# Shaping a minibinder against a Chitinophaga protease inhibitor

The target was a protease inhibitor I42 family protein from Chitinophaga, possibly a single domain of it.

Target sequence: MDTIVKTIKTGSSVPVILPGMGTAGFQWFHSTENGHCIEIKPYDYTQDSIVRDAGTSNDEVFMITGVLPGHARVTFEQRRVWEKDGQIINTQTFDITVTQ

Starting design, an 84-residue minibinder: SRKLTKEEIEKIIKDSSEYLKHMPEILKNLLEKGSKSEIKYDLRFRKRDIEEIIKRFEEIGQPERVKIAKETLEKLLKVMKEVQ

Structure prediction before any mutation:
């Protein structure tokens, strides 16, 4: 499992594009360690032609924005929406450094 | 485009039918626990999923399952209108 390392400035954002299996009800859920330095929001790419043209129809996109200088680790885990303790079928981890 | 195997077709049918079966519970939980913006975003995501399910069921020749998926989509669209 590879961890993706990113450095971003406060106020800057990076997109996270994750392959989807939405027709089977899988969704990417995220958790953070030291998450106070970042903000993570899902990105509605259905209104953004760039993402619609580049990816599959099932991709999930999140925007990670640097809020305060610091270090955070974000783990995305793919599991079925309705299963409380469902099997995680994919994991992607990001180590984010936010600078001034 | 690559042709789907029998196993892949059976998996699509099983997984998508299971998802549609749970859609009412998914929506109930979302509406009870989500902020207005989270609800609006998630409903668009559910809509995209169901639209793709319909397309896949049409491609593999599952007309009765297409009907169920379309009924699910209609219910979702009513919820989306009510939330705005």
């Amino acid at each position: 499992m590879d961890t993706i390392v990113k450095t971003i400035k406060t106020g800057s954002s990076v997109p996270v594009i994750l392959p989807g299996m939405g027709t089977a009800g899988f969704q990417w859920f995220h958790s953070t360690e030291n998450g106070h330095c970042i903000e993570i929001k899902p990105y509605d790419y259905t209104q953004d032609s760039i993402v619609r043209d580049a990816g599959t129809s099932n991709d999930e996109v999140f925007m990670i924005t640097g809020v305060l200088p610091g270090h955070a680790r974000v783990t995305f885990e793919q599991r079925r929406v309705w299963e409380k303790d469902g099997q995680i079928i994919n994991t992607q981890t990001f180590d984010i450094t936010v600078t001034q | 485009s690559r042709k789907l195997t029998k196993e892949e077709i059976e998996k699509i049918i099983k997984d998508s039918s299971e998802y549609l079966k749970h859609m009412p519970e998914i929506l109930k939980n979302l509406l009870e626990k989500g902020s207005k913006s989270e609800i609006k975003y998630d409903l668009r995501f559910r809509k995209r999923d169901i639209e793709e399910i319909i397309k896949r069921f049409e491609e593999i020749g599952q007309p009765e399952r297409v009907k169920i998926a379309k009924e699910t989509l209609e219910k979702l669209l009513k919820v989306m209108k009510e939330v705005q």

The site ran from the target's Gly22–Gly25 and Arg80–Trp82 across to Gln27, Pro42, Asp44 and Glu60, and was covered by two binder helices. All structures and outcomes here were predicted by computer, without experimental testing. Each step made one or more swaps in the incumbent, the best design so far.

## Helix 2 and the target's strands

The first swap was D42R, at an aspartate that only grazed the target's Gln27. The variant outperformed the start in silico and became the incumbent. Arg42 lay against Gln27 and formed a salt bridge with the target's Glu60, while the binder's His22 gained a hydrogen bond to Trp82. Removing a negative charge near Glu60 plausibly helped.

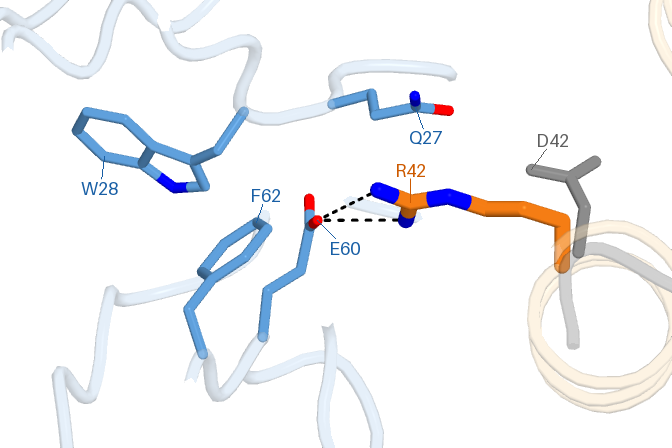
D42R, with the old side chain in gray, the new one in orange and the target's Gln27, Trp28, Glu60 and Phe62 in blue. Only one of the repeated predictions is pictured each time, with dashes for its possible hydrogen bonds; the description keeps to bonds found in a majority of the models.

E38W replaced a glutamate with no lasting target contact. It was computed to be neutral and was not kept. Trp38 reached the target's His30, Ile40, Lys41, Pro42 and Phe62, but the binder's Arg42 lost its contacts and Tyr41 left the target's Asp44, perhaps cancelling the gain.

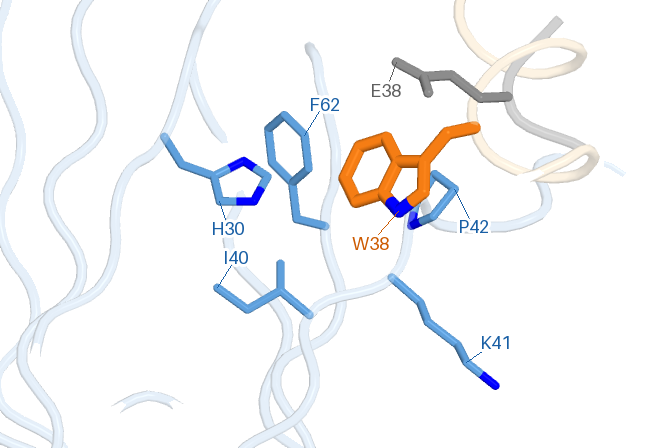
E38W with the target's His30, Ile40, Lys41, Pro42 and Phe62.

## Helix 1 and the Trp82 loop

H22Y changed the histidine that rested on the target's Trp82 and hydrogen-bonded to it. This design underperformed in silico. Tyr22 still touched Trp82, without the bond, and the binder's Glu18 ended up near the like-charged Glu83 of the target. The larger ring may have fitted less well.

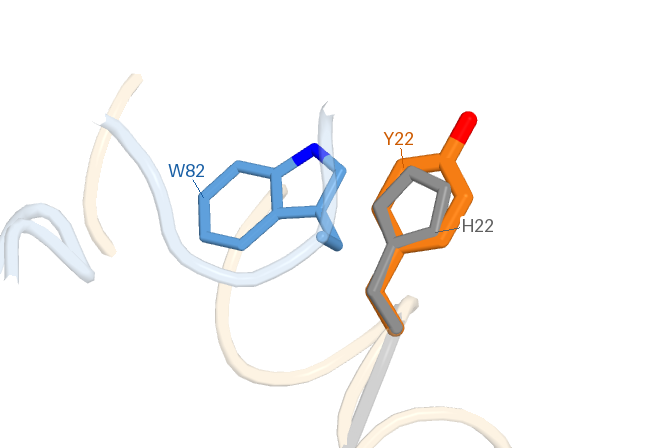
H22Y beside the target's Trp82.

The next step combined Y19T, Y41F and I53V. Tyr19 had lain across the target's Thr23, Ala24, Gly25 and Trp82, Tyr41 against Pro42 and Asp44, and Ile53 against Thr23. The result was expected to be a weaker binder. Phe41 and Val53 kept those contacts, while Thr19 hydrogen-bonded to the backbone of Thr23 and Gly25 but no longer reached Ala24 or Trp82. The missing ring was a plausible cause, though not an isolated one.

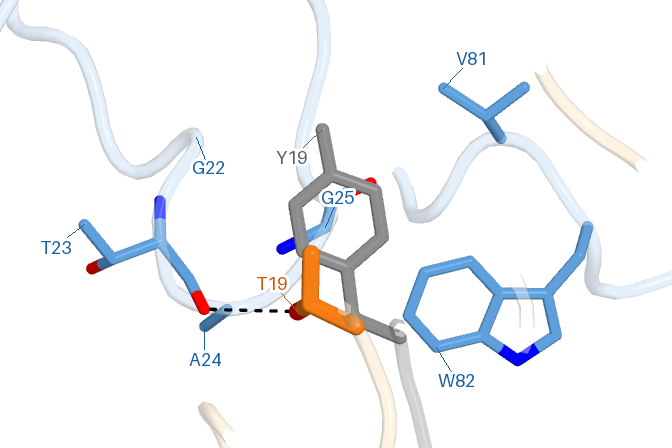
Y19T with the target's Gly22–Gly25, Val81 and Trp82.

E18F, H22M and I53V altered two residues touching the target's Trp82 and one touching Thr23. Together they were computed to be highly unfavorable. No reliable bound arrangement emerged, so the contacts could not show which swap was responsible.

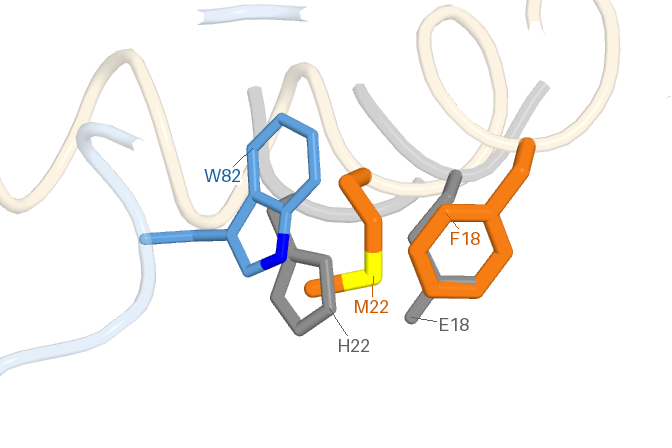
H22M and E18F around the target's Trp82.

H22K put lysine in place of the histidine bonded to the target's Trp82. A weaker binder was expected. Lys22 stayed against Trp82 without the hydrogen bond, and a flexible chain probably matched the flat indole less well than a compact ring.

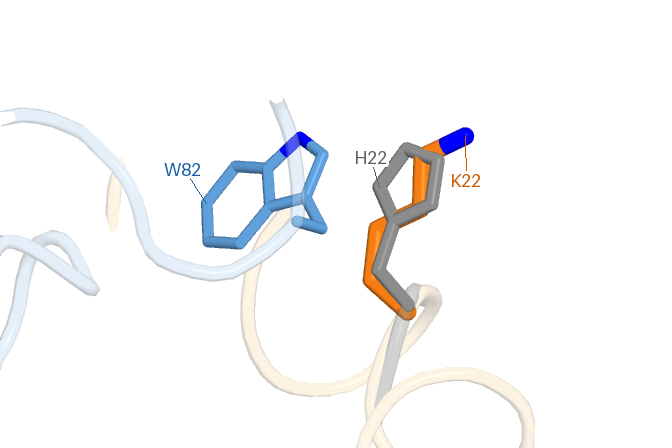
H22K next to the target's Trp82.

Y19F removed the hydroxyl from the tyrosine spanning the target's Thr23–Gly25 and Trp82. Performance in silico was about the same, and the incumbent stayed. Phe19 preserved all these contacts, suggesting that the ring did the work. The binder's His22 lost its hydrogen bond at no evident cost, so histidine's advantage may have lain more in its shape.

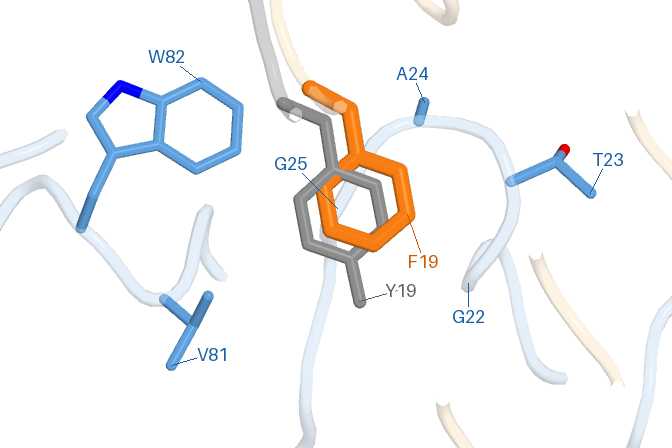
Y19F with the target's Gly22–Gly25, Val81 and Trp82.

## Contacts along both helices

R42L exchanged the arginine that met the target's Gln27 and Glu60. The swap was computed to make little difference and was set aside. Leu42 merely brushed Gln27 and had no salt bridge, so the earlier gain probably owed more to losing aspartate than to pairing charges.

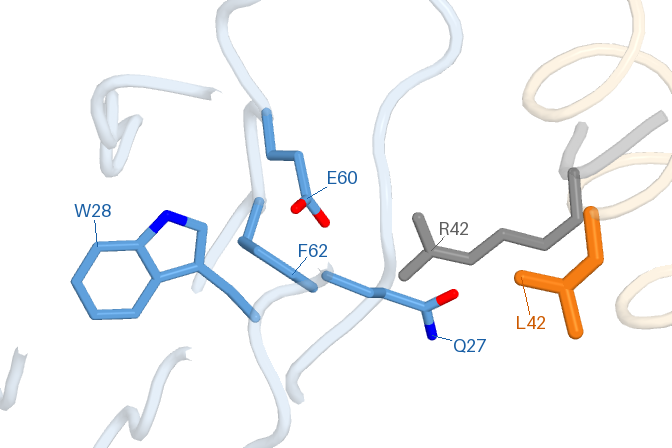
R42L with the target's Gln27, Trp28, Glu60 and Phe62.

D15S, Y19E and R56Y came together. Asp15 had touched the target's Ala24 and formed a salt bridge with Arg80, Tyr19 had bridged Thr23–Gly25 and Trp82, and Arg56 had hydrogen-bonded to Thr23. The variant underperformed badly in silico and could not be placed on the target with confidence. Losing the salt bridge or putting a charge in the ring's place could each have contributed.

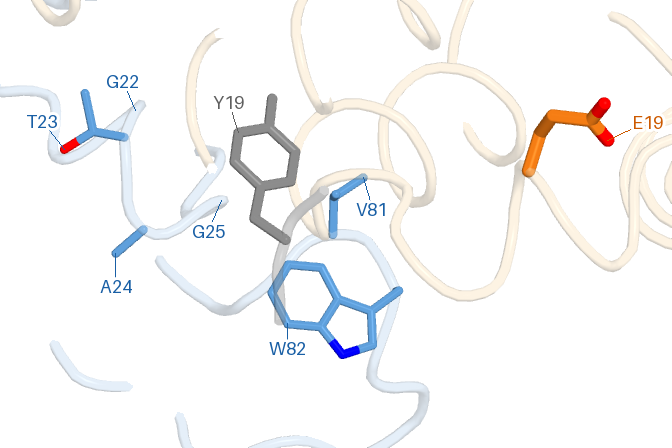
Y19E, overlaid on the earlier design's pose, with the target's Gly22–Gly25, Val81 and Trp82.

Another step joined I26L, R46H and E52D. Ile26 had rested on the target's Val81 and Trp82, Arg46 had hydrogen-bonded to Gln27, and Glu52 had touched Thr23. The combination was computed to be unfavorable. Leu26 held its contacts, but His46 had no stable partner and Asp52 only skimmed Thr23 and nearby loop residues. The shorter polar side chains may have lacked the necessary reach.

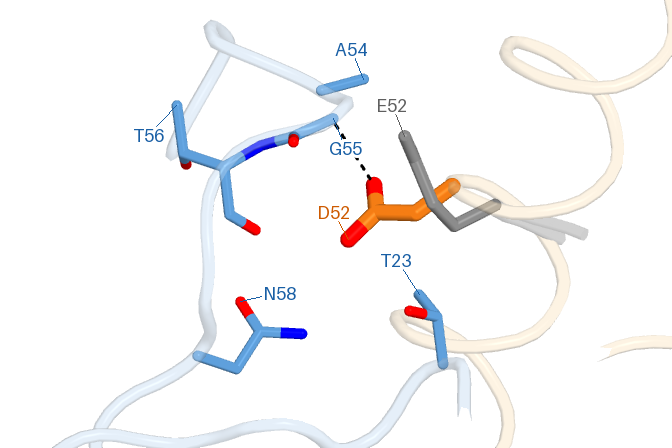
E52D with the target's Thr23, Ala54, Gly55, Thr56 and Asn58.

H22I placed isoleucine where histidine met the target's Trp82. This design was expected to be a much weaker binder. With no dependable model of the complex, the cause was uncertain, but a branched side chain may have been a particularly poor substitute for the flat ring.

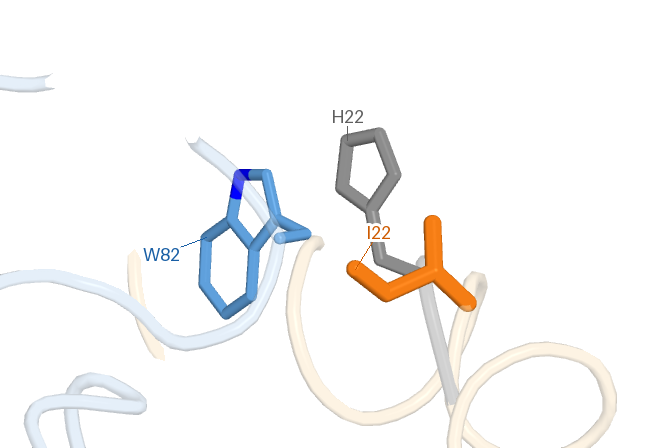
H22I beside the target's Trp82.

## The face of helix 2

F45K replaced a phenylalanine that, in the incumbent, leaned on the target's Tyr45. It was computed to be favorable and was carried forward. Lys45 itself made only glancing contact with the target's Gly22, but the binder's Arg48 gained a salt bridge to Asp44 and Arg56 settled against Thr23. The benefit may have been indirect, or may have reflected a positive charge near this acidic stretch of the target.

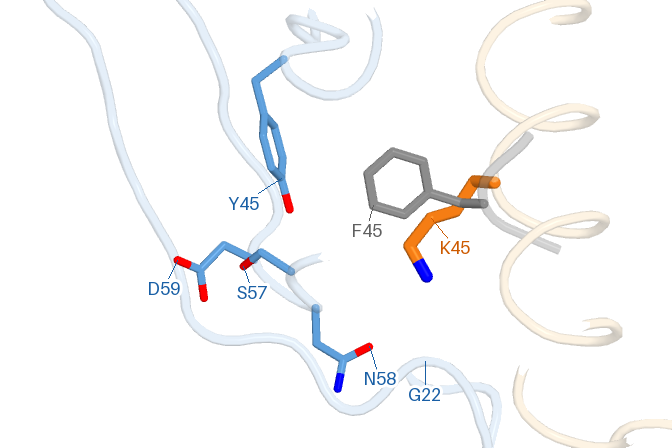
F45K with the target's Gly22, Tyr45, Ser57, Asn58 and Asp59.

S37E, E38W and D49N followed as a group. Ser37 and Glu38 had no persistent target contacts, and Asp49 touched the target's Gly22. The variant was expected to be a stronger binder and became the incumbent. Glu37 lay against the target's Lys41 and Pro42, Trp38 again covered the patch from His30 to Phe62, and Asn49 stayed on Gly22. This time the binder's Arg42 held its contacts and added a hydrogen bond to the backbone of Trp28, while Lys45 bonded to the backbone of Asp59. Tryptophan had been neutral alone in an earlier design, so no single swap could claim the gain.

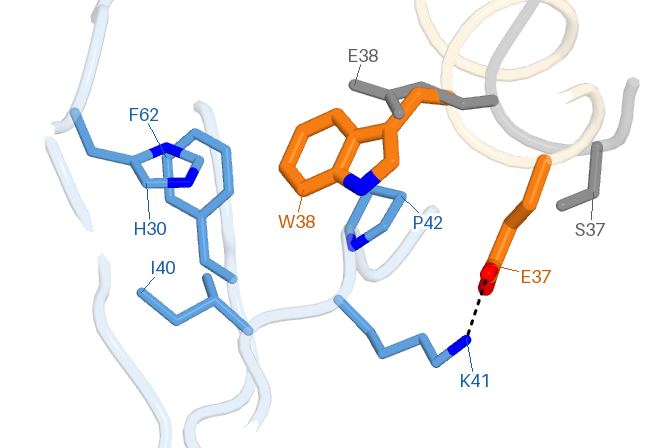
E38W and S37E with the target's His30, Ile40, Lys41, Pro42 and Phe62.

## In and around the Thr23 contact

I12K changed a helix 1 residue that made no regular contact with the target. It performed much like the incumbent in silico and was not adopted. Lys12 found no partner either, and the binder's Arg56 lost its hydrogen bond to Thr23 without apparent penalty.

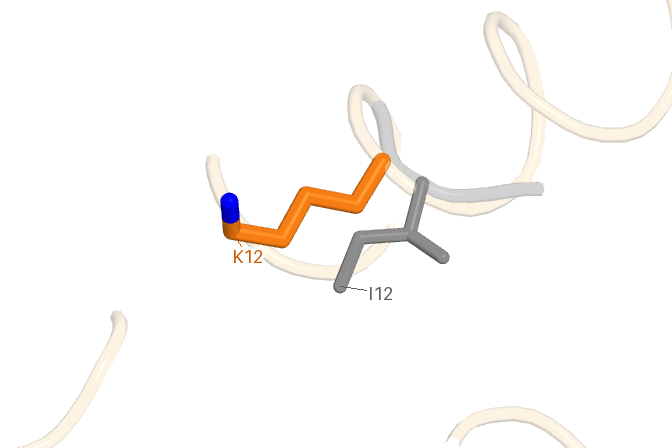
I12K, with no target residue near enough to be drawn.

S16Q lengthened a serine that hydrogen-bonded to the backbone of the target's Thr23. The swap was computed to be unfavorable. Gln16 touched Thr23 and still bonded to it, but no longer through the backbone, and the binder's Arg56 lost its own bond there. The space probably suited a small side chain.

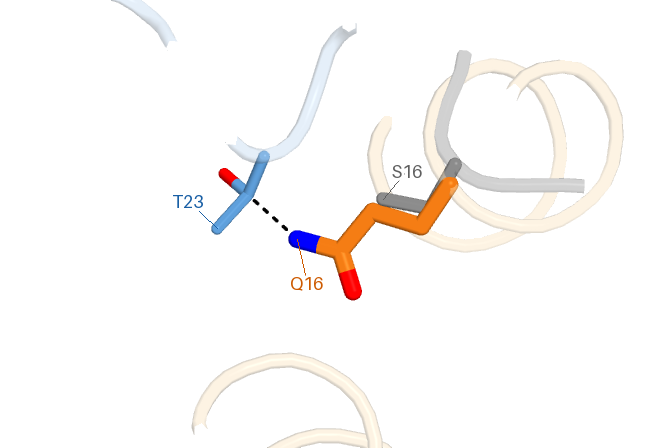
S16Q against the target's Thr23.

S16Q was then combined with R56M and I60L. Ser16 and Arg56 had both hydrogen-bonded to the target's Thr23, while Ile60 had no steady contact. This variant underperformed in silico. Gln16 touched Thr23 without bonding, and neither Met56 nor Leu60 engaged the target. Since S16Q had been unfavorable alone, it may have been enough to explain the result.

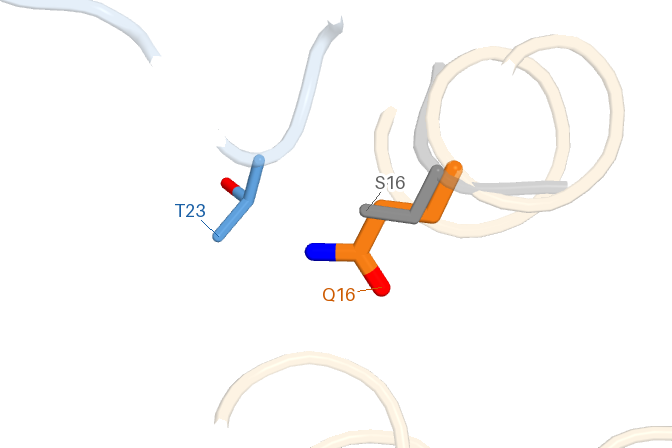
S16Q from the combined variant, with the target's Thr23.

## What this target wants

The best design carried S37E, E38W, D42R, F45K and D49N. It was expected to be a much stronger binder than the start, and its interface was predicted with confidence.

Final design: SRKLTKEEIEKIIKDSSEYLKHMPEILKNLLEKGSKEWIKYRLRKRKRNIEEIIKRFEEIGQPERVKIAKETLEKLLKVMKEVQ

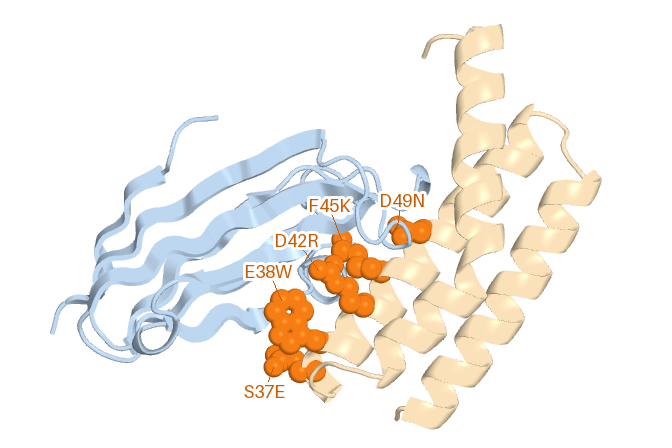
The final complex, with the target in pale blue, the binder in pale orange and side chains that differ from the start as orange spheres.

On helix 1, the predictions favored a small serine at 16 against the backbone of the target's Thr23, an aromatic ring at 19 between Thr23–Gly25 and Trp82, and histidine at 22 against Trp82. The binder's Asp15 paired with Arg80, and Glu18 and Ile26 also flanked Trp82, though none of these was tested alone.

On helix 2, they favored arginine or leucine over aspartate at 42, near the target's Glu60, and lysine over phenylalanine at 45, near Asp59. Glu37, Trp38 and Asn49 were favored as a set, extending the interface toward the target's Lys41 and Phe62. The long polar side chains at 46 and 52 reached Gln27 and Thr23, and a variant that shortened both fared worse.

The predictions argued against replacing the binder's His22, enlarging Ser16, putting an acid at 42 and, less certainly, removing the ring at 19.